The target was a DUF192 domain-containing protein from Candidatus Altarchaeota.

Target sequence: MTNKTQDFAISENAKLADSFFGRFRGLMLSAPKDIVLVSPKETIAHSSIHMLFMRFPIDVIWLSSEMVVVDIQRKLKPNTMKISKPQKAAKYVVEIGHGDAGKTKIGDTLGFI

Starting nanobody (VHH), numbered sequentially along the chain, as is the target: QVQLQESGGGLVQPGGSLRLSCAASGFTGNDGYLSWVRQAPGEGREWVSSIKLSDGGIYYADSVKGRFTIARDNVKNTLYLLMDSLKSDDTAVYYCAKINLPMHFGPMTVYWGQGTQVTVSS

This is the structural model for those sequences.
Amino acid sequence: MTNKTQDFAISENAKLADSFFGRFRGLMLSAPKDIVLVSPKETIAHSSIHMLFMRFPIDVIWLSSEMVVVDIQRKLKPNTMKISKPQKAAKYVVEIGHGDAGKTKIGDTLGFI
Amino acid sequence: QVQLQESGGGLVQPGGSLRLSCAASGFTGNDGYLSWVRQAPGEGREWVSSIKLSDGGIYYADSVKGRFTIARDNVKNTLYLLMDSLKSDDTAVYYCAKINLPMHFGPMTVYWGQGTQVTVSS
Repeated sequence: MTNKTQDFAISENAKLADSFFGRFRGLMLSAPKDIVLVSPKETIAHSSIHMLFMRFPIDVIWLSSEMVVVDIQRKLKPNTMKISKPQKAAKYVVEIGHGDAGKTKIGDTLGFI
Repeated sequence: QVQLQESGGGLVQPGGSLRLSCAASGFTGNDGYLSWVRQAPGEGREWVSSIKLSDGGIYYADSVKGRFTIARDNVKNTLYLLMDSLKSDDTAVYYCAKINLPMHFGPMTVYWGQGTQVTVSS
């Protein structure tokens, strides 16, 4: 996952997860790693996530279908009962457990690689 | 209608033990989790332990693993939390909860009890 706007790699190992298992699990009960998830539907509600059963903190980047950052939340604590909602509807959710989102900001355009 | 009623909270010294109980009724099927969730002063609610209703799987937060034991009596419809080696960090309101968690995404439905206070103090 690269930040095309700021020209740096956010994660070299983040991969697009199988959408079926990604919808059910994310990084729940996992060792620290980075993953890109596809929301079930591009809405605030369907791109919202929870931290239940997580074992490590993560940085979260919410992306529109155009790969534009619509929200970012950093160091979400594991096992909090709070639902983390993006400010705008998102198609992709980048969860970073091995590293951080760096200088990424709302409005940046990201890219898969 | 889901009804959850906690009891067994109290004041205990560090290193002490306590057993919480939750009378749980009004849900159908075996979806989701019967759970303990706690809230320390000035903090958000934190998941502690769950039993998965469909298969009886038991899960603990790393902060309580080895010290706390969750158990369910299906005959009495009662959920327990046995707390050993209590620390000041365990001071919180403890809630019994029914958590419906079908996905990582989307709404998480939680039915809450009223909570029972656990205070660990010397």

All structures and outcomes described here were predicted by computation, and none was measured.

The first variant carried Y59L in the binder's CDR2, where the tyrosine had made no consistent contact with the target. The result was likely a better binder than the starting design. L59 packed against target residues L29 and F53, suggesting that a compact, branched side chain fitted this hydrophobic patch more readily than the long phenol. The variant became the current lead.

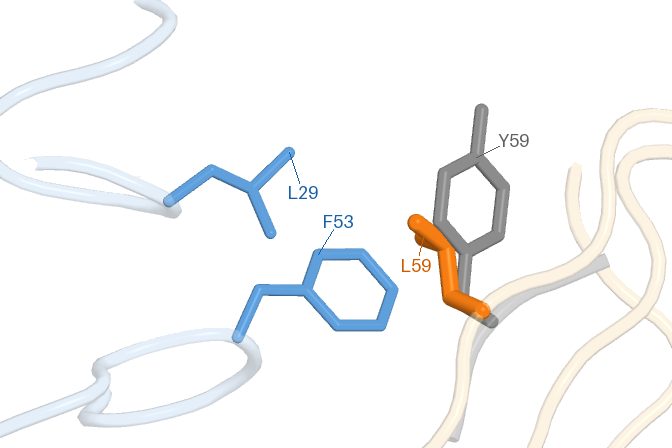
Y59L is shown with the old side chain in gray, the new one in orange, and target residues L29 and F53 in blue. Only one of the repeated predictions is pictured each time, with dashes for its possible hydrogen bonds; only those that persist from model to model count as bonds in the text.

The substitution L101F changed a CDR3 leucine that had touched target H50, L52 and F53 in the starting model but had no stable partner in the current lead. Scoring against the target placed the variant above the lead. F101 rested against target F24, perhaps because the larger ring could reach an aromatic neighbor that leucine could not. The substitution was carried forward.

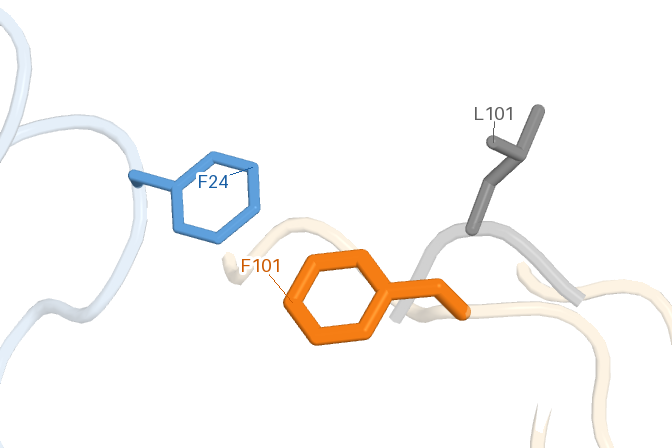
L101F is shown with target residue F24.

P102K replaced the adjacent CDR3 proline, which only grazed target M28, H50 and L52. Given this substitution, the nanobody was predicted to bind better. K102 merely brushed target F24, but binder F101 gained packing against target M28, and binder M108 against target L52 and M81. Because proline restricts the backbone, its removal may have let the loop settle more favorably. P102K joined the lead.

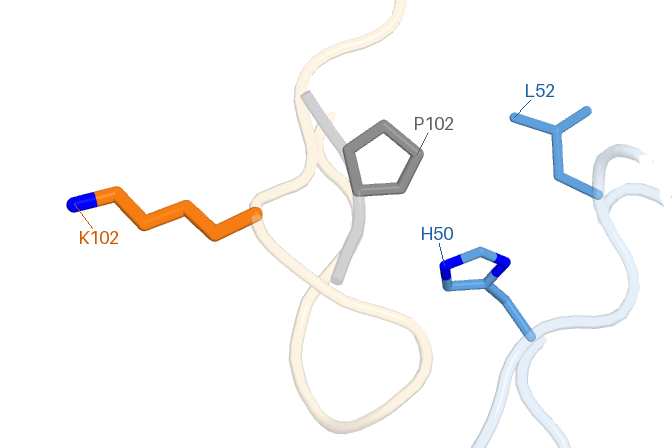
P102K is shown with target residues H50 and L52.

G106M added a side chain at a CDR3 position that had engaged the target only through a main-chain hydrogen bond with S48. The substitution made predicted binding stronger. M106 kept that bond and packed against target S48 and I83, while binder M108 lost its contacts with target M81 and I83. The new side chain probably covered enough surface to outweigh that loss, and this variant became the current lead.

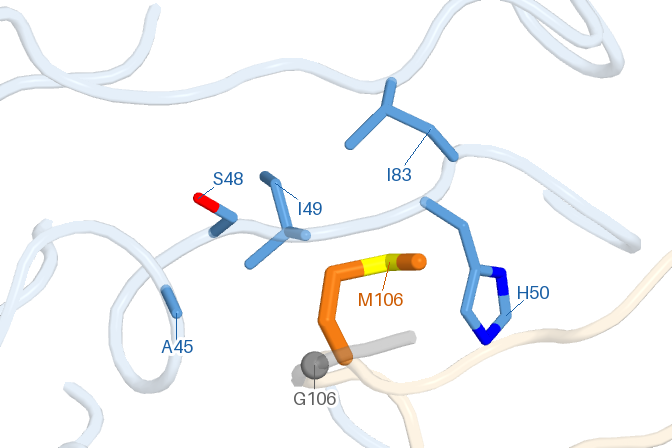
G106M is shown with target residues A45, S48, I49, H50 and I83.

H104Y altered a CDR3 histidine that made main-chain hydrogen bonds with target R23, F24 and H50 and packed against G26, I49 and E95. Its side chain also hydrogen-bonded to the target's H50 backbone and to E95. The variant was likely a much poorer binder than the current lead and was set aside. Tyrosine retained both side-chain bonds and touched additional residues, but the main-chain bonds to target F24 and H50 disappeared, as did those from binder M103 and M106. The larger ring apparently pushed the loop out of alignment.

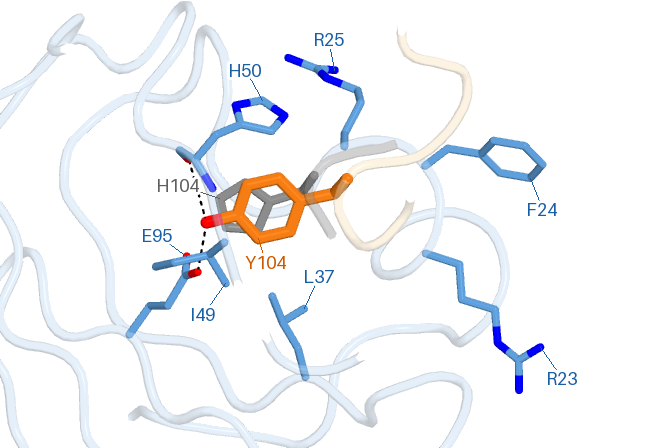
H104Y is shown with target residues R23, F24, R25, L37, I49, H50 and E95.

M108E placed a glutamate in CDR3 where methionine had lain against target H50 and L52. Scoring put this variant far below the current lead, which was retained. The complex could not be modelled reliably, so no new contacts could be assigned. One plausible explanation was the cost of stripping water from a carboxylate beside the target's nonpolar L52.

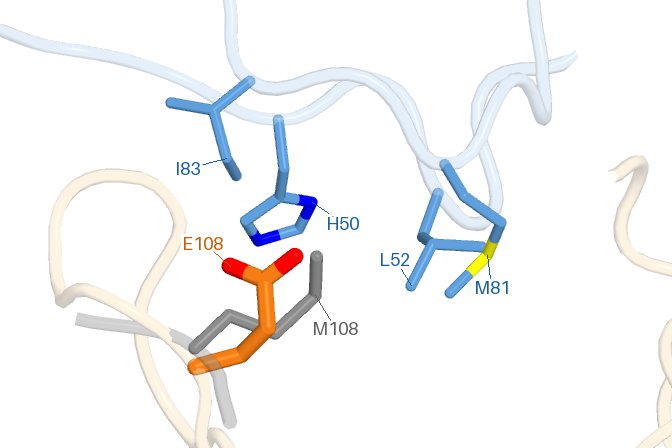
M108E is shown with target residues H50, L52, M81 and I83.

F105V exchanged a CDR3 phenylalanine that contacted target R23, L37, V38, S39, P40, S47, I49 and V93. With valine there, the nanobody was expected to bind far more weakly. V105 reached only target L37, S47 and I49, and binder M106 lost its packing against target S48 and I83. The short side chain probably left a largely hydrophobic pocket underfilled, and new contacts from binder M103 and M108 did not compensate. The lead kept F105.

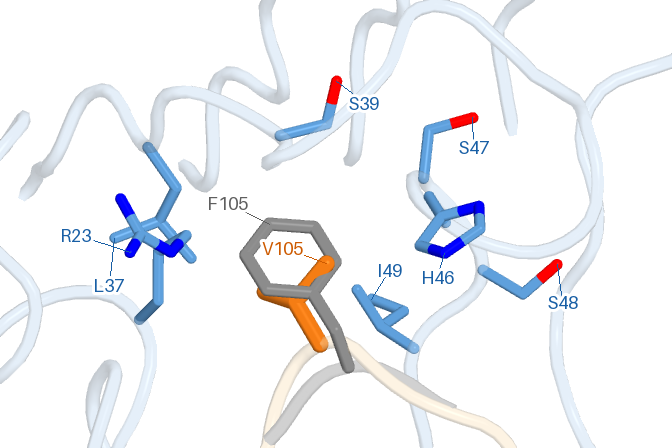
F105V is shown with target residues R23, L37, S39, H46, S47, S48 and I49.

F105S put serine in place of the same ring, whose partners included the target's strand residues L37, V38 and V93. This made predicted binding much weaker, and the lead was unchanged. S105 made only glancing contacts, while binder M106 lost both its packing and its main-chain bond to target S48. A small hydroxyl-bearing side chain presumably could neither fill the pocket nor hold the adjoining loop in place.

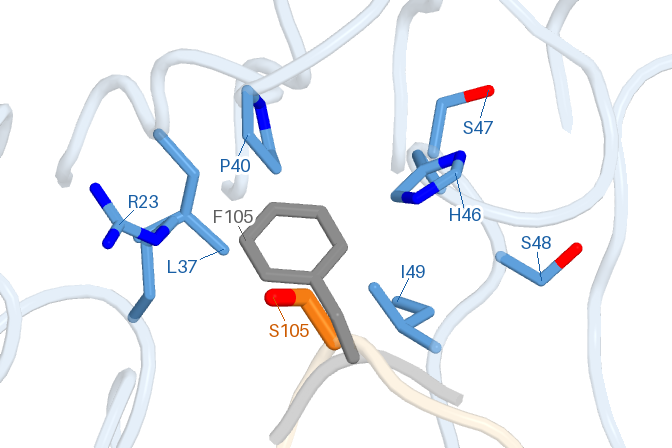
F105S is shown with target residues R23, L37, P40, H46, S47, S48 and I49.

F105M brought a long, flexible, nonpolar side chain to the ring's site between target R23, L37 and V93. This variant was likely a far poorer binder than the current lead and was not kept. M105 preserved much of the packing and added a main-chain bond with target R23, but it missed target P40 and S47, and binder M106 again lost its packing. Hydrophobicity alone therefore seemed insufficient without the ring's flat, rigid shape.

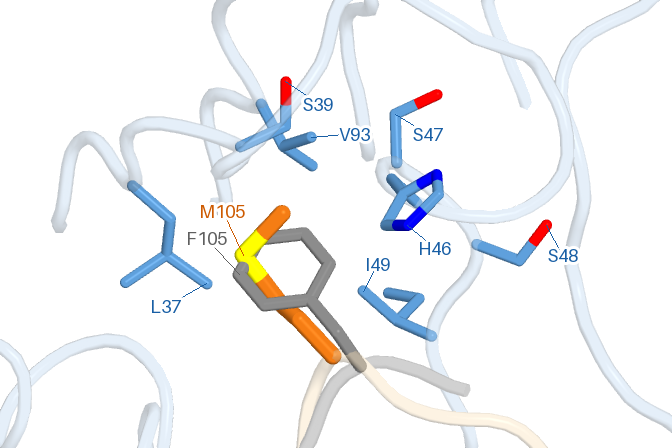
F105M is shown with target residues L37, S39, H46, S47, S48, I49 and V93.

In CDR2, L59G removed the side chain that rested against target F53 in the current lead. The computed ranking placed the variant far below the lead, so leucine stayed. G59 had no lasting contact with the target, and binder I99 lost its contact with target M81. Since neither tyrosine nor glycine had engaged the patch, leucine's advantage probably lay in its fit, although glycine may also have loosened the backbone.

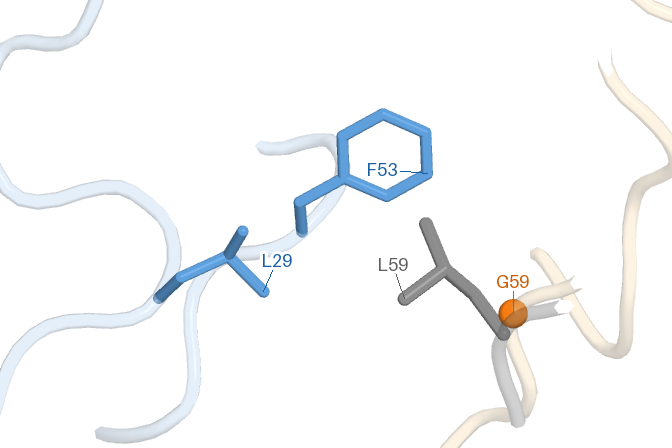
L59G is shown with target residues L29 and F53.

M108L substituted leucine for the binder methionine that touched target H50 and L52. Given this change, the nanobody was predicted to bind about as well as before. L108 packed against the same residues. Taken with the glutamate variant, this suggested that the position needed a medium-sized nonpolar side chain, whether branched or straight. With no clear gain, the current lead kept M108.

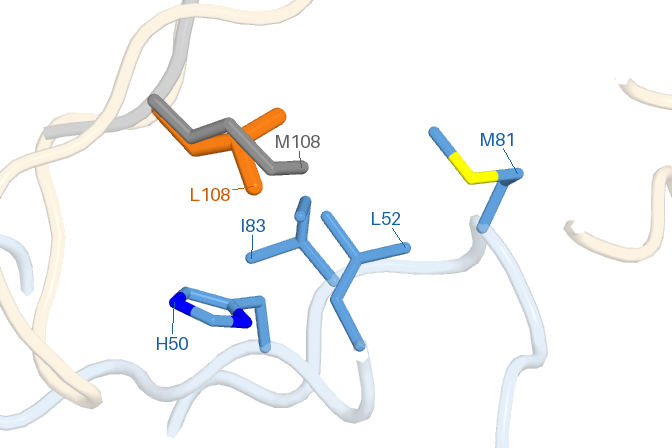
M108L is shown with target residues H50, L52, M81 and I83.

H104F replaced the binder imidazole that hydrogen-bonded to target E95 and the H50 backbone. The substitution made modelled binding much weaker and was dropped. In an altered pose, F104 lay against target F20 and R23 with none of the histidine's hydrogen bonds, and binder M103 and M106 lost their backbone bonds too. A phenyl ring has no polar atoms to offer these partners, which probably explained why it left the site.

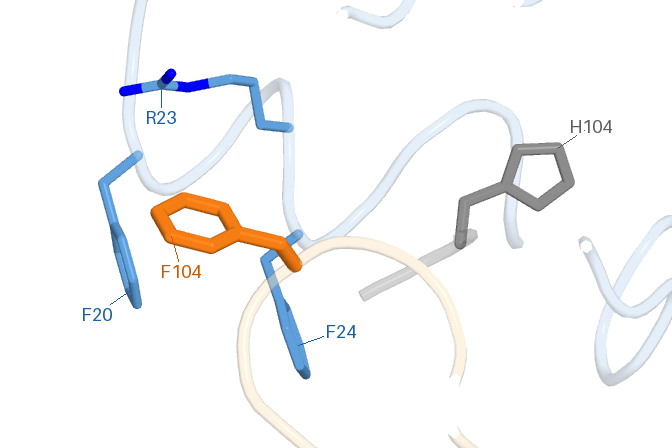
H104F is shown with target residues F20, R23 and F24, with the old binder superimposed on the new pose.

F105Y added a hydroxyl to the binder ring that contacted target V38, I49, V93 and their neighbors. The product was likely a much poorer binder than the current lead, which stood. Y105 still touched target R23, L37, S39 and P40, but no longer V38, S47, I49 or V93. The pocket's nonpolar lining apparently offered the hydroxyl too little room or no suitable partner, so aromatic character alone was not enough.

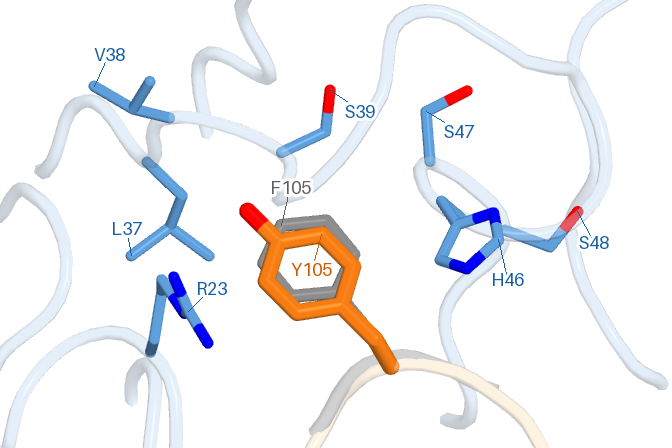
F105Y is shown with target residues R23, L37, V38, S39, H46, S47 and S48.

F105L set a branched aliphatic side chain where phenylalanine had spanned the target's L37 to P40 segment and reached I49. Scoring against the target left it far below the current lead, and it was not adopted. L105 held on to target R23, L37, S39, S47 and V93 but lost V38, P40 and I49, and binder M106 ceased to pack. Like methionine, leucine seemed to have suitable chemistry but an inadequate size and shape.

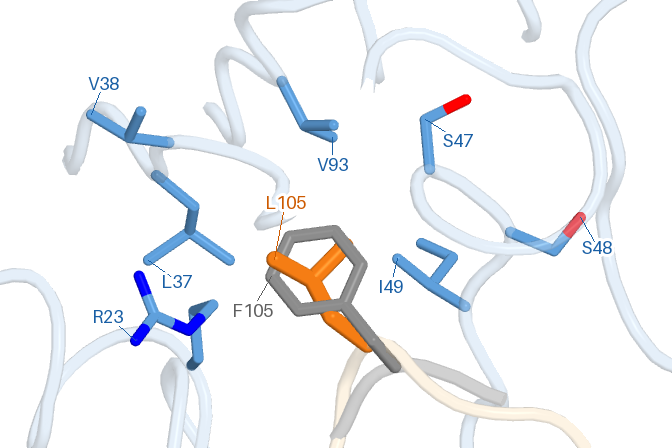
F105L is shown with target residues R23, L37, V38, S47, S48, I49 and V93.

M106N changed the binder methionine that packed against target S48 and I83 and shared a main-chain bond with S48. With asparagine, the nanobody was expected to bind less well, so the lead kept methionine. N106 retained all of these interactions, and binder M108 gained contact with target I83. The contacts thus did not explain the decline, although a short polar side chain may have covered the surface less effectively.

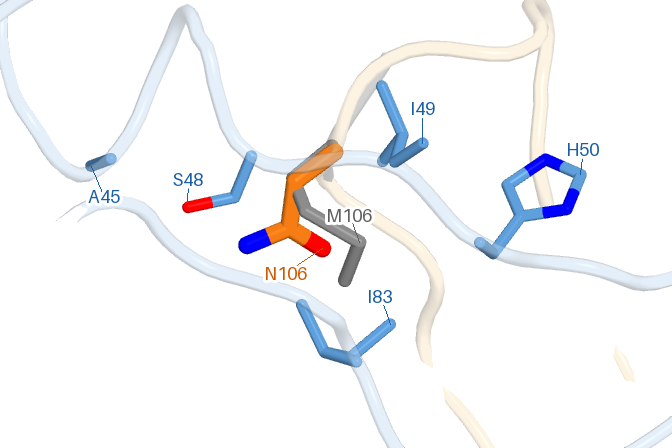
M106N is shown with target residues A45, S48, I49, H50 and I83.

F105N introduced an amide where the binder's ring had met target L37, V38, I49 and V93, among others. It made predicted binding far weaker and was discarded. N105 packed only against target L37, and binder M106 lost its packing and its main-chain bond. The amide was probably both too small and too costly to bury among nonpolar residues.

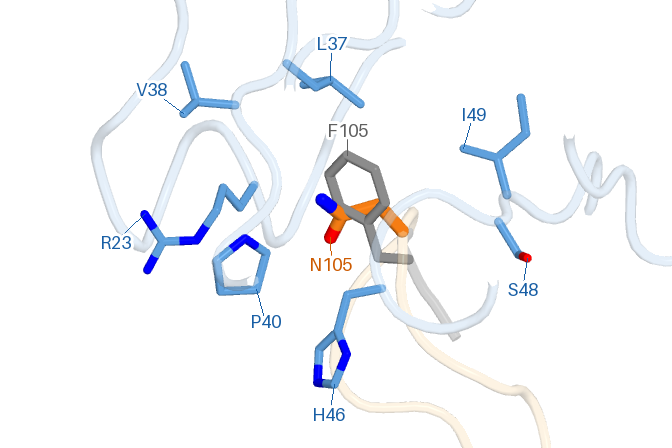
F105N is shown with target residues R23, L37, V38, P40, H46, S48 and I49.

F105T replaced that ring, in its pocket beside target L37 and I49, with a side chain shaped like valine but bearing a hydroxyl. The variant was likely a far poorer binder, and the current lead remained. T105 only skimmed target R23, L37, A45, H46, S48 and I49, and binder M106 again lost its hold. Serine, asparagine and threonine had each cost M106 its main-chain bond, suggesting that a filled pocket helped position the neighboring backbone.

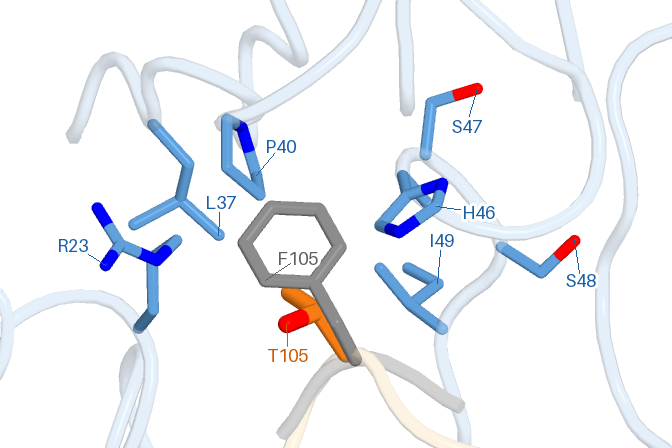
F105T is shown with target residues R23, L37, P40, H46, S47, S48 and I49.

H104S put serine in place of the binder histidine that lay against target G26, I49 and E95 and hydrogen-bonded to R23, F24, H50 and E95. Scoring placed the variant far below the current lead, and histidine was retained. S104 kept only the main-chain bond with target H50, and binder F105 lost contact with target R23. Although serine can form hydrogen bonds, it was presumably too short to bridge the site.

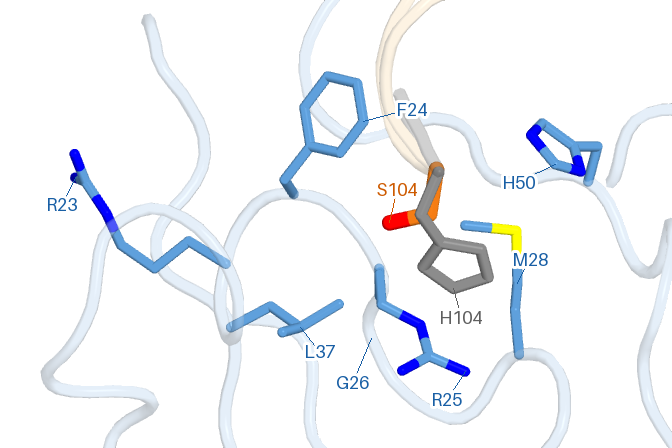
H104S is shown with target residues R23, F24, R25, G26, M28, L37 and H50.

M106Q exchanged the binder methionine resting on target S48 and I83 for glutamine. Given this substitution, the nanobody was predicted to bind about equally well, and the lead was left as it was. Q106 preserved the packing and the main-chain bond with target S48. Glutamine shares asparagine's amide but approaches methionine's length, so reach appeared to matter more here than hydrophobicity.

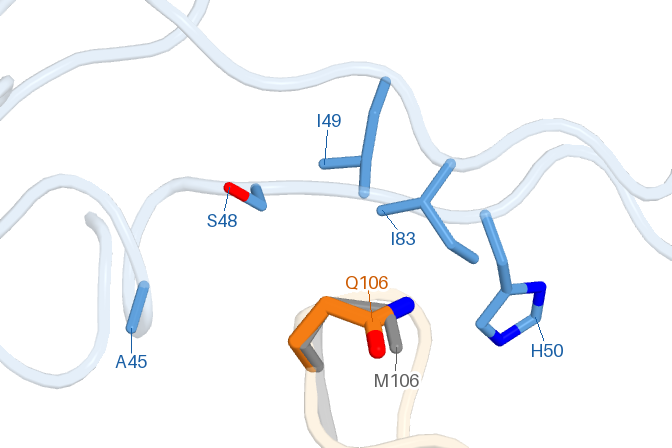
M106Q is shown with target residues A45, S48, I49, H50 and I83.

The best design overall combined Y59L, L101F, P102K and G106M. It was predicted to bind far better than the starting nanobody, and its interface was modelled with confidence.

Final sequence: QVQLQESGGGLVQPGGSLRLSCAASGFTGNDGYLSWVRQAPGEGREWVSSIKLSDGGILYADSVKGRFTIARDNVKNTLYLLMDSLKSDDTAVYYCAKINFKMHFMPMTVYWGQGTQVTVSS

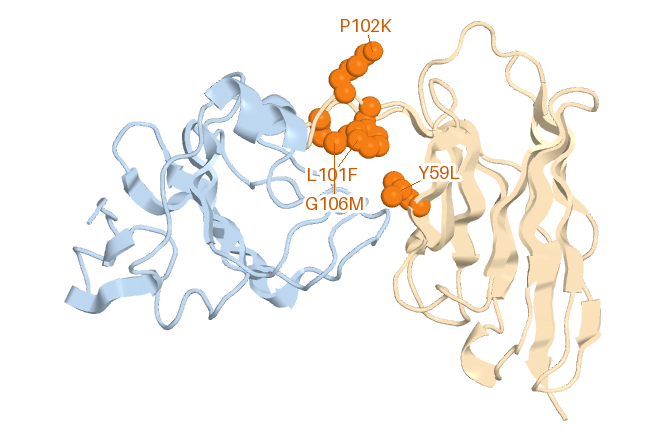
The whole final complex is shown with the target in pale blue, the binder in pale orange, and the side chains that differ from the start as orange spheres.

Against this target, the predictions favored a binder anchored by two adjacent CDR3 residues. Position 104 called for histidine, which appeared to reach target E95 and the H50 backbone without disturbing the loop's main-chain bonds. Position 105 called for phenylalanine in the pocket lined by target L37, V38, I49 and V93. Every replacement tried at either position carried a large predicted penalty, even when many contacts survived.

Around these anchors, the predictions favored leucine at binder position 59, against target F53, and methionine or leucine at 108, against target H50 and L52. Position 106 did best with a long side chain, methionine or glutamine, lying against target S48 and I83. Phenylalanine was preferred to leucine at 101, although its partners varied between models and were target H50, L52 and F53 in the final one. Lysine was preferred to proline at 102, probably for the sake of loop conformation. Binder Y33, V37, R45, W47, I99 and W112 together covered target L52, F53, N79 and M81, binder M103 touched target F24, and binder D62 formed a salt bridge with target R55, but none of these positions was varied.

The predictions argued against glycine or tyrosine at binder position 59, glycine or asparagine at 106, and glutamate at 108. Above all, they favored keeping H104 and F105, for which even other aromatic residues were poor substitutes.